Reading an antibody interface on GlpE

Let's begin with an asparagine. It sits in a loop of the thiosulfate sulfurtransferase GlpE, from Gammaproteobacteria, offering a polar amide right beside a patch of hydrophobic side chains. GlpE is our target, and our binder is an antibody Fv. Every structure here, and every gain, loss or tie, is a computational estimate rather than a measurement.

The target: MQRHFKHISVEDARSLMAEEAVQLVDIRDPDSHAQNHIQGSIRVDNQNLKEFLDQADRKVPLIVYCYHGNASQSAAEFMGQQGFEQAYSLDGGFKRWHDLSQMDHSG

The starting antibody: VH: EVQLVESGGGLVKPGGSLKLSCAASGFDIDNNLMSWVRQTPEKRLEWVAMIWDDEDLIYYPDSVKGRFTISRDNAKNTLYLQMSSLRSEDTAMYYCARVNVFQGTDYWGQGTLVTVSA VL: DIQMTQSPASQSASLGESVTITCLASQTLLFSVAWYQQKPGKSPQLLIYAADILEDGVPSRFSGSGSGTKFSFKISSLQAEDFVSYYCQQYRVTPYTFGGGTKLEIK

Predicted complex (target, then binder):
């Protein structure tokens, strides 16, 4: 069975975001997103999924993240099945992203 | 509070028809992926229909394709399953359920029993 | 269709023991596995999704693990209310399919 998504590291995600327009989706709970999230990300859950799918450009790279990078793999697979040409799951999720951002500031 | 309440089950002869209803409250079905899941007397669970809130994606497994039709009335917040050409193997408890593609089936109704026998 | 082979079909155990139920998928699922509890006369209730994430309100004695094709569900320190039926489900590819179930009985 072919996968419909790819893994992407935080470092590679930053590089892709610097080079291209990227769609960034947070599948964490509302309180986690409100407390802190990757700038420019849209929180997607069951209630707004149809609207997101109707409006999104399938040709623009999509990065999906959760807190640790596991559940986002299944979500990115679903998005790839919906026709996103470049669907990614962020390895390490928001936790890894945040940790690396803190290292940059302490640096 | 999310609730799903099924109705319309009963006894029907083979070849007959029956229409199930599922009244939803606590959320709007028009923004949700909705489904019917049945449980046979042998306790096997089988997914038998799924519909997006705008009816763009409708799915049936081969076992019911052509005989069952899922539909929704968003104004009444109600999901339907029209069953026709019923067979004895369609005897089951029929559950209305909300599907979360990230989390599986997160809410189930109480079920309505359909019995198909001569 | 993806076949989910759930074992055992039934299991006897005593209060306070631990049990493990497994599901084998005929194709890889990444993390798209859910586990349901069904009490007699009631509908199934979601316990675990994305292989290892507990639904809100689910006691921590329940846990899940696995990825790909082999998934496990464990109940630690069995309570009287846990002696009911359990089902796995894959939700990666339509049609979504269920394991055959496991009935847990008090010894």
């Amino acid at each position: 069975m072919q996968r419909h998504f790819k893994h992407i590291s935080v470092e590679d995600a930053r590089s892709l975001m610097a080079e291209e327009a990227v769609q960034l989706v947070d599948i964490r709970d509302p309180d986690s997103h409100a407390q802190n999230h990757i700038q420019g990300s849209i929180r997607v859950d069951n209630q707004n999924l149809k609207e997101f799918l109707d409006q999104a450009d399938r040709k623009v790279p999509l990065i999906v993240y959760c807190y640790h990078g596991n559940a986002s793999q299944s979500a990115a697979e679903f998005m790839g099945q919906q026709g996103f040409e470049q669907a990614y799951s962020l390895d390490g999720g928001f936790k890894r992203w945040h940790d690396l951002s803190q290292m940059d500031h302490s640096g | 509070e999310v609730q799903l309440v099924e109705s319309g089950g009963g006894l029907v002869k083979p070849g007959g028809s029956l229409k199930l209803s599922c009244a939803a409250s606590g959320f709007d079905i028009d923004n949700n992926l909705m489904s019917w899941v049945r449980q046979t007397p042998e306790k096997r669970l089988e997914w038998v229909a799924m519909i997006w809130d705008d009816e763009d994606l409708i799915y049936y497994p081969d076992s019911v394709k052509g005989r069952f039709t899922i539909s929704r009335d968003n104004a009444k917040n109600t999901l339907y399953l029209q069953m026709s050409s019923l067979r004895s193997e369609d005897t089951a408890m029929y559950y209305c359920a909300r599907v979360n593609v990230f989390q599986g089936t997160d809410y189930w109704g109480q079920g309505t029993l359909v019995t198909v026998s001569a | 269709d993806i076949q989910m082979t759930q074992s055992p079909a039934s299991q006897s155990a005593s209060l306070g023991e631990s049990v493990t139920i497994t599901c084998l998928a005929s194709q890889t699922l990444l993390f798209s596995v859910a586990w349901y509890q069904q009490k007699p006369g009631k509908s199934p209730q979601l316990l675990i999704y994305a292989a290892d994430i507990l639904e809100d309100g689910v006691p921590s004695r329940f846990s899940g693990s696995g990825s790909g094709t082999k998934f496990s569900f464990k109940i630690s320190s069995l309570q009287a209310e846990d002696f009911v039926s359990y089902y796995c489900q894959q939700y990666r590819v339509t049609p979504y399919t269920f394991g055959g179930g496991t009935k847990l009985e008090i010894k």

Numbering runs sequentially along each chain. Our asparagine is target N46, hydrogen-bonded to heavy-chain N32 and the backbone of heavy-chain V99. Next door, heavy-chain F102 rests against target I27, V44, D45, L49 and A75, while the light chain covers the target helix running from N70 through Q81. Each step mutates the current lead, which for now is this starting design.

We begin with heavy-chain N32R + light-chain F31Y, and the model says it greatly weakens the interface. Originally, the asparagine bonds to target N46, while the phenylalanine lies against target N70 and Q73 and bonds through its backbone to S74. The variant has no reliable pose, so we cannot read its new contacts.

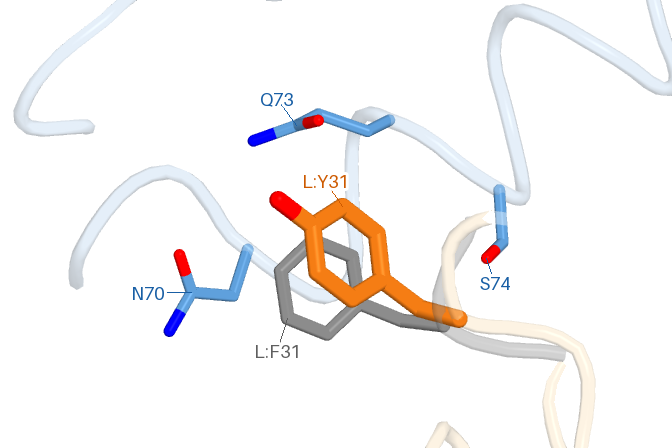
Light-chain F31Y laid onto the earlier pose near N70, Q73 and S74, with the old side chain gray, the new one orange and target residues blue. In every panel, a dashed line is a polar contact in that particular model; the description keeps to bonds found in a majority of the models.

For heavy-chain D53L + F102I + light-chain F31Y, we'd expect much weaker binding than the lead's. Heavy-chain D53 normally meets target K50, and leucine removes its charge. Isoleucine keeps position 102 hydrophobic but gives up the broad ring. Again the placement is uncertain, and the mutations share the blame.

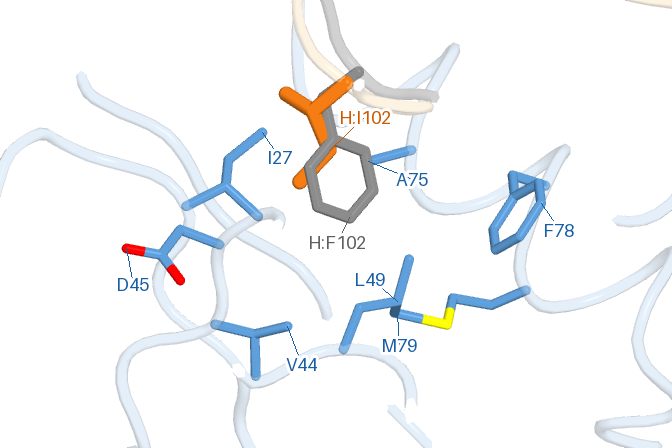
Heavy-chain F102I laid onto the earlier pose, among target I27, V44, L49, A75 and F78.

Introducing light-chain F31Y alone sharply lowers predicted affinity, again without a trustworthy pose. So one added hydroxyl in CDR-L1, beside target N70 and Q73, is enough to unsettle the starting design. That means the previous steps tell us little about their other mutations.

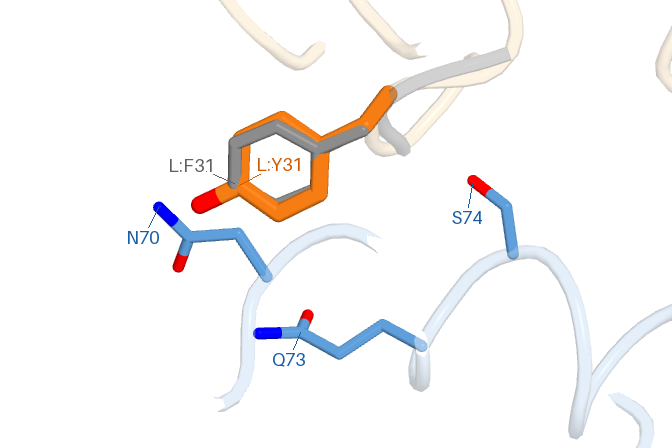
Light-chain F31Y laid onto the earlier pose, beside target N70, Q73 and S74.

Heavy-chain N100L + light-chain R92H is one to drop, with weaker predicted binding. Leucine lies against target N46, as asparagine did. But the arginine in CDR-L3 had a salt bridge to target E77 and contacts with M1 and Q81, whereas histidine only grazes R3. Other light-chain contacts with M1 go too, as does heavy-chain N32's bond to N46. These losses plausibly contribute, though we cannot separate the mutations.

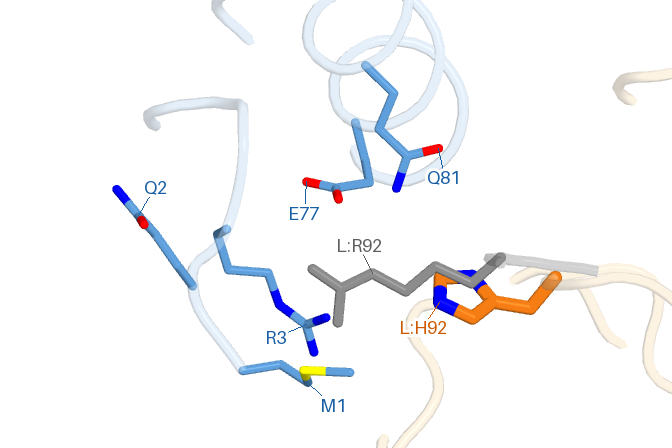
Light-chain R92H with target M1, R3, E77 and Q81.

With heavy-chain F102D + light-chain R92D, the model says the interface is far weaker. It offers no dependable pose, but the chemistry suggests why: one carboxylate replaces a ring in largely hydrophobic surroundings, and another replaces the positive partner of target E77.

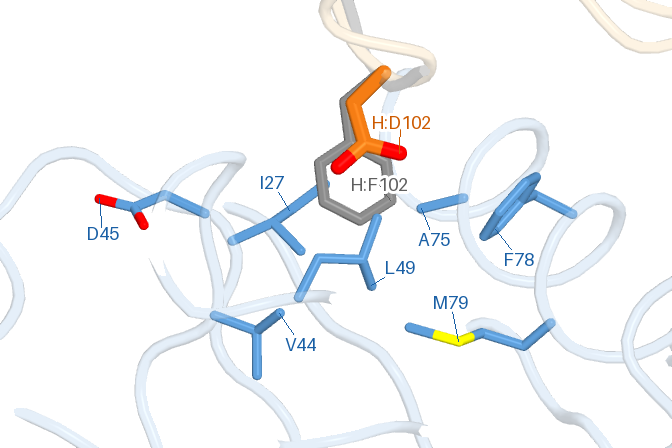
Heavy-chain F102D laid onto the earlier pose, among target I27, V44, D45, L49 and A75.

For heavy-chain F102I + light-chain L30Y + R92N, we'd expect binding far below the lead's. The CDR-H3 ring goes, a bulkier tyrosine replaces the leucine against target F5 and E77, and the charge facing E77 disappears. With no convincing pose, any of these could be responsible.

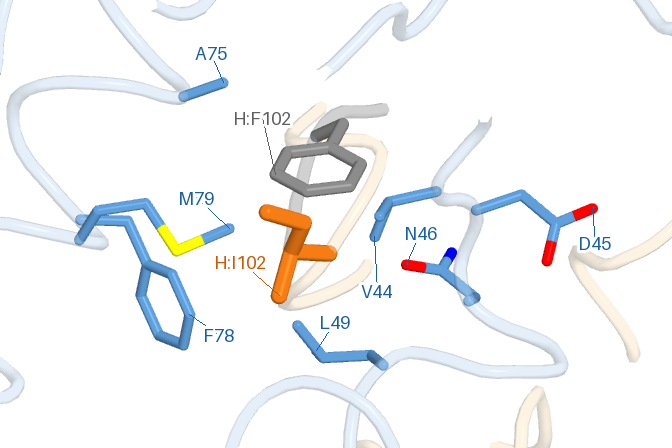
Heavy-chain F102I with target V44, D45, N46, L49, A75 and F78.

Introducing heavy-chain N31K + D53F + light-chain E55K raises predicted affinity, and this becomes the current lead. Where aspartate met target K50, the CDR-H2 phenylalanine lies against both L49 and K50; a ring suits leucine and the hydrocarbon stem of lysine. Neighbouring heavy-chain W52 gives up target L49, K50 and L53 and picks up Q82. Heavy-chain position 31 only brushes the target before and after, and light-chain 55 makes no lasting contact. The ring is a tempting explanation, but it is not tested alone.

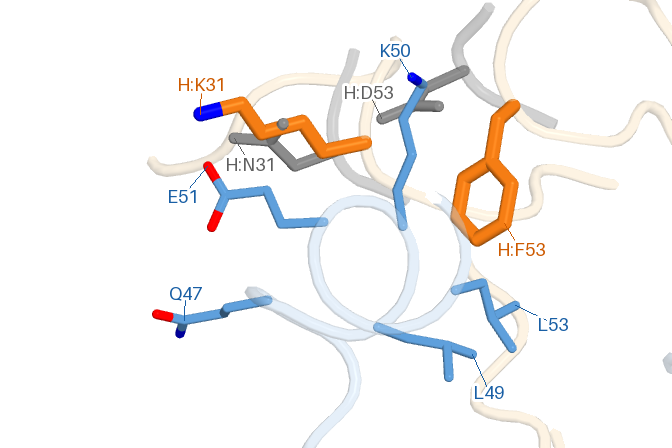
Heavy-chain D53F and N31K with target Q47, L49, K50, E51 and L53.

Heavy-chain R98H is a drop, predicted to bind worse. The CDR-H3 arginine hardly reaches target N46, while histidine hydrogen-bonds to it, and heavy-chain F102 loses touch with target M79. The contacts give no clear cause, but notice that an extra hydrogen bond guarantees nothing.

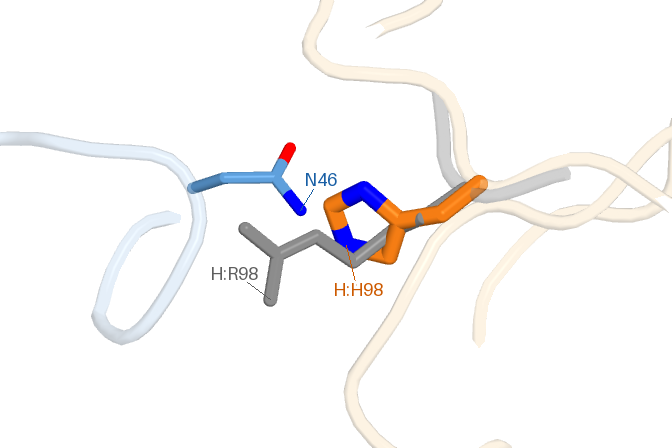
Heavy-chain R98H beside target N46.

We return to heavy-chain N32R + light-chain F31Y, now on the new lead, and the model says it weakens the interface. This time we have a pose. Tyrosine keeps the old contacts and adds a hydrogen bond to target N70, so it can fit. Arginine rests on target N46 without asparagine's bond, while heavy-chain N100 and V101 gain bonds there. Meanwhile heavy-chain F102 loses target V44 and M79, which may offset those polar gains.

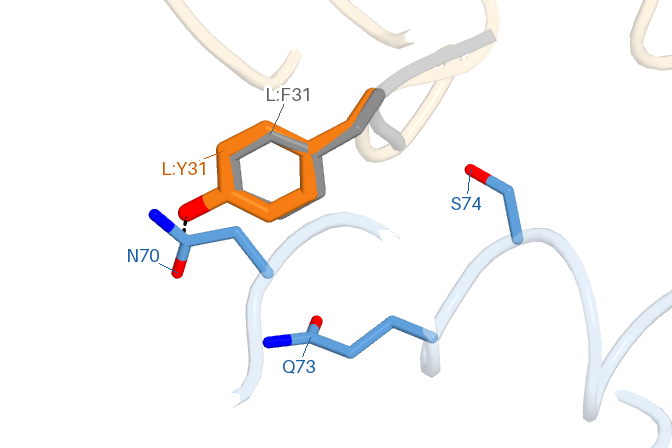
Light-chain F31Y with target N70, Q73 and S74.

For light-chain S32A, we'd expect stronger binding, and we carry it forward. Serine hydrogen-bonds to target S74 through side chain and backbone; alanine merely skims it. Light-chain F31 also loses its backbone bond to S74, and heavy-chain F102 its contact with M79, while light-chain L30 settles against S74. Perhaps those bonds did not repay the cost of taking polar groups out of water. Here, at least, a single mutation owns the gain.

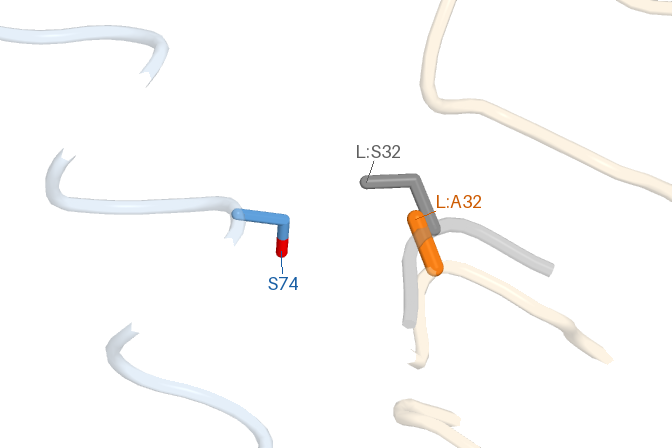
Light-chain S32A beside target S74.

Introducing heavy-chain I29F + E55G increases predicted affinity, so both join the lead. Neither position, in CDR-H1 and CDR-H2 respectively, makes steady target contact before or after. The visible gain is heavy-chain V101 against target L49. A larger ring or a flexible glycine might help the loops settle, but the contacts cannot establish that.

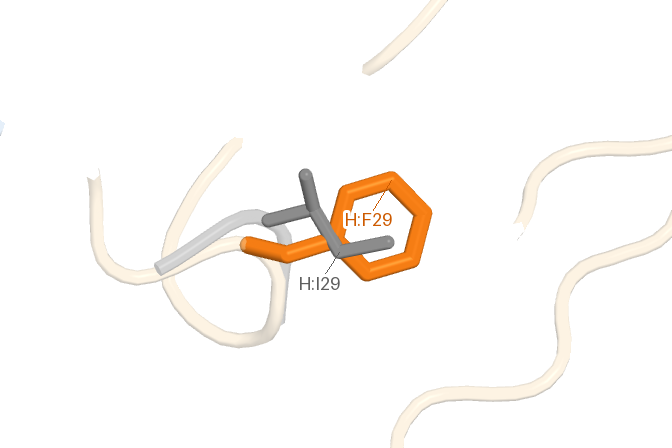
Heavy-chain I29F, with no target residue close enough to draw.

Heavy-chain R98S + light-chain L30I + F31A is a drop, with far weaker predicted binding. Serine loses arginine's faint touch on target N46. Isoleucine keeps target F5, Q73 and E77 but misses S74. Alanine regains a backbone bond to S74, yet cannot cover N70 and Q73 as the ring did, and heavy-chain V101 leaves target L49. Lost packing is a reasonable suspect, though no mutation is isolated.

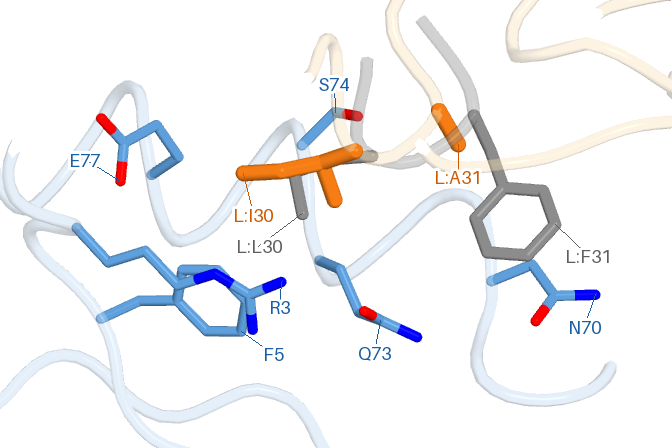
Light-chain L30I and F31A with target F5, N70, Q73, S74 and E77.

With heavy-chain F53Y + R98E + light-chain R92N, the model says the interface is about as strong as before, so the lead stays. Tyrosine keeps target K50 but loses L49, which heavy-chain F102 now touches in place of V101. Glutamate hydrogen-bonds to target N46. Asparagine gives up the salt bridge to target E77, but also removes a positive charge near target R3. These effects may cancel; evidently the design can do without that salt bridge in this combination.

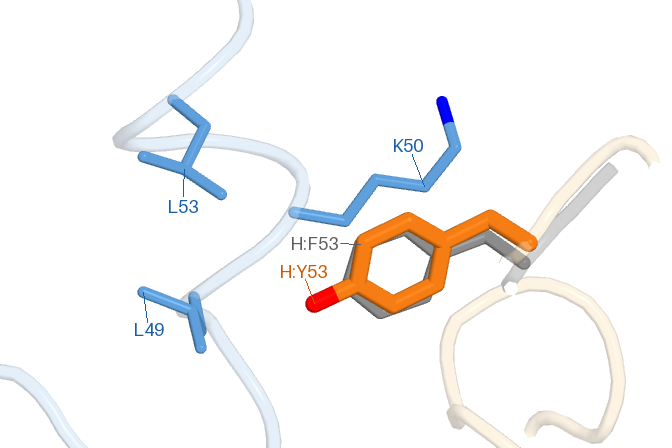
Heavy-chain F53Y with target L49, K50 and L53.

For heavy-chain T105I + light-chain V33L, we'd expect binding on par with the lead's, and we keep neither. Old and new side chains alike stay off the target. Light-chain I2 regains target M1, with no apparent benefit.

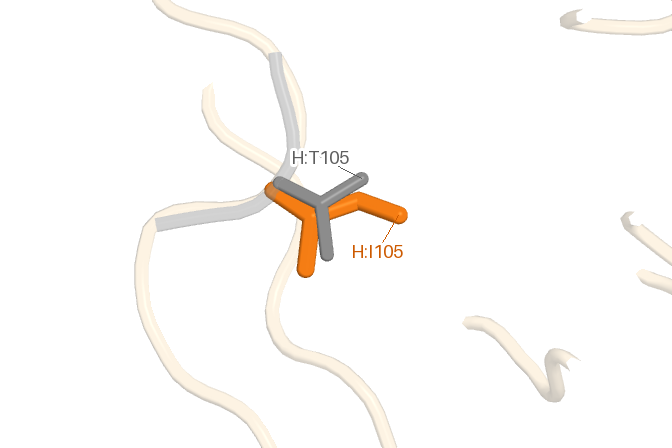
Heavy-chain T105I, with no target residue near enough to show.

Introducing heavy-chain N32R + L57K increases predicted affinity, giving us a new lead. Arginine trades asparagine's bond to target N46 for packing against it and reaches on to hydrogen-bond with Q47. In CDR-H2, lysine bonds to target Q82, where leucine had no steady contact. Target N46 loses its bond to heavy-chain V99 but gains bonds to N100 and the V101 backbone. Long polar side chains seem to suit these glutamines, though the credit is shared. Remember that both setbacks with N32R also carried light-chain F31Y.

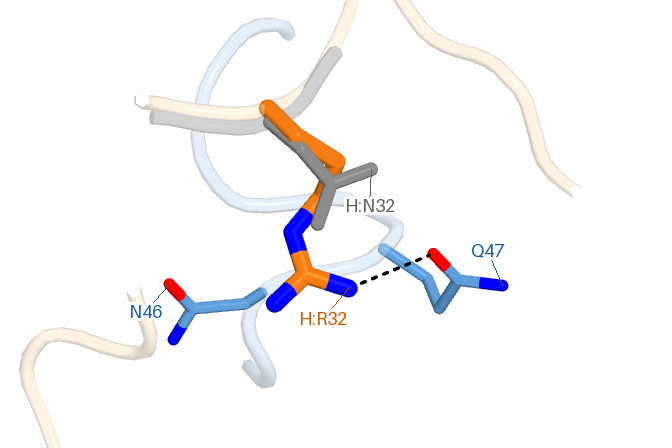
Heavy-chain N32R with target N46 and Q47.

That is our best design, predicted to bind far better than the start, with a confidently modelled interface. It carries heavy-chain I29F + N31K + N32R + D53F + E55G + L57K and light-chain S32A + E55K.

Its sequence: VH: EVQLVESGGGLVKPGGSLKLSCAASGFDFDKRLMSWVRQTPEKRLEWVAMIWFDGDKIYYPDSVKGRFTISRDNAKNTLYLQMSSLRSEDTAMYYCARVNVFQGTDYWGQGTLVTVSA VL: DIQMTQSPASQSASLGESVTITCLASQTLLFAVAWYQQKPGKSPQLLIYAADILKDGVPSRFSGSGSGTKFSFKISSLQAEDFVSYYCQQYRVTPYTFGGGTKLEIK

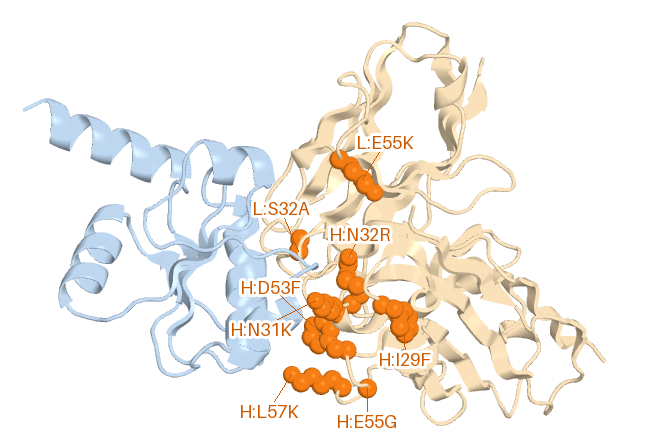
The final complex, target pale blue and binder pale orange, with side chains that differ from the start as orange spheres.

So what does GlpE want? The predictions favor a hydrophobic centre: heavy-chain F102 against target I27, V44 and A75, with heavy-chain V101, W52 and F53 covering target L49, L53 and F78. Target N46 takes hydrogen bonds from heavy-chain N100 and the V101 backbone. Around that centre go long polar side chains, with heavy-chain R32 to target Q47, K57 to Q82, and K31 in a salt bridge with E51, while heavy-chain D54 pairs with target K50.

On the light chain, they favor leucine at 30 against target F5 and E77, phenylalanine at 31 over N70 and Q73, and a small nonpolar alanine at 32 beside S74. Light-chain R92 pairs with target E77, though it appears negotiable. They argue against tyrosine at light-chain 31 and histidine at heavy-chain 98 and, on evidence from combined mutations only, against giving up the rings at heavy-chain 102 or light-chain 31. Above all, they caution against trading good packing for one more hydrogen bond.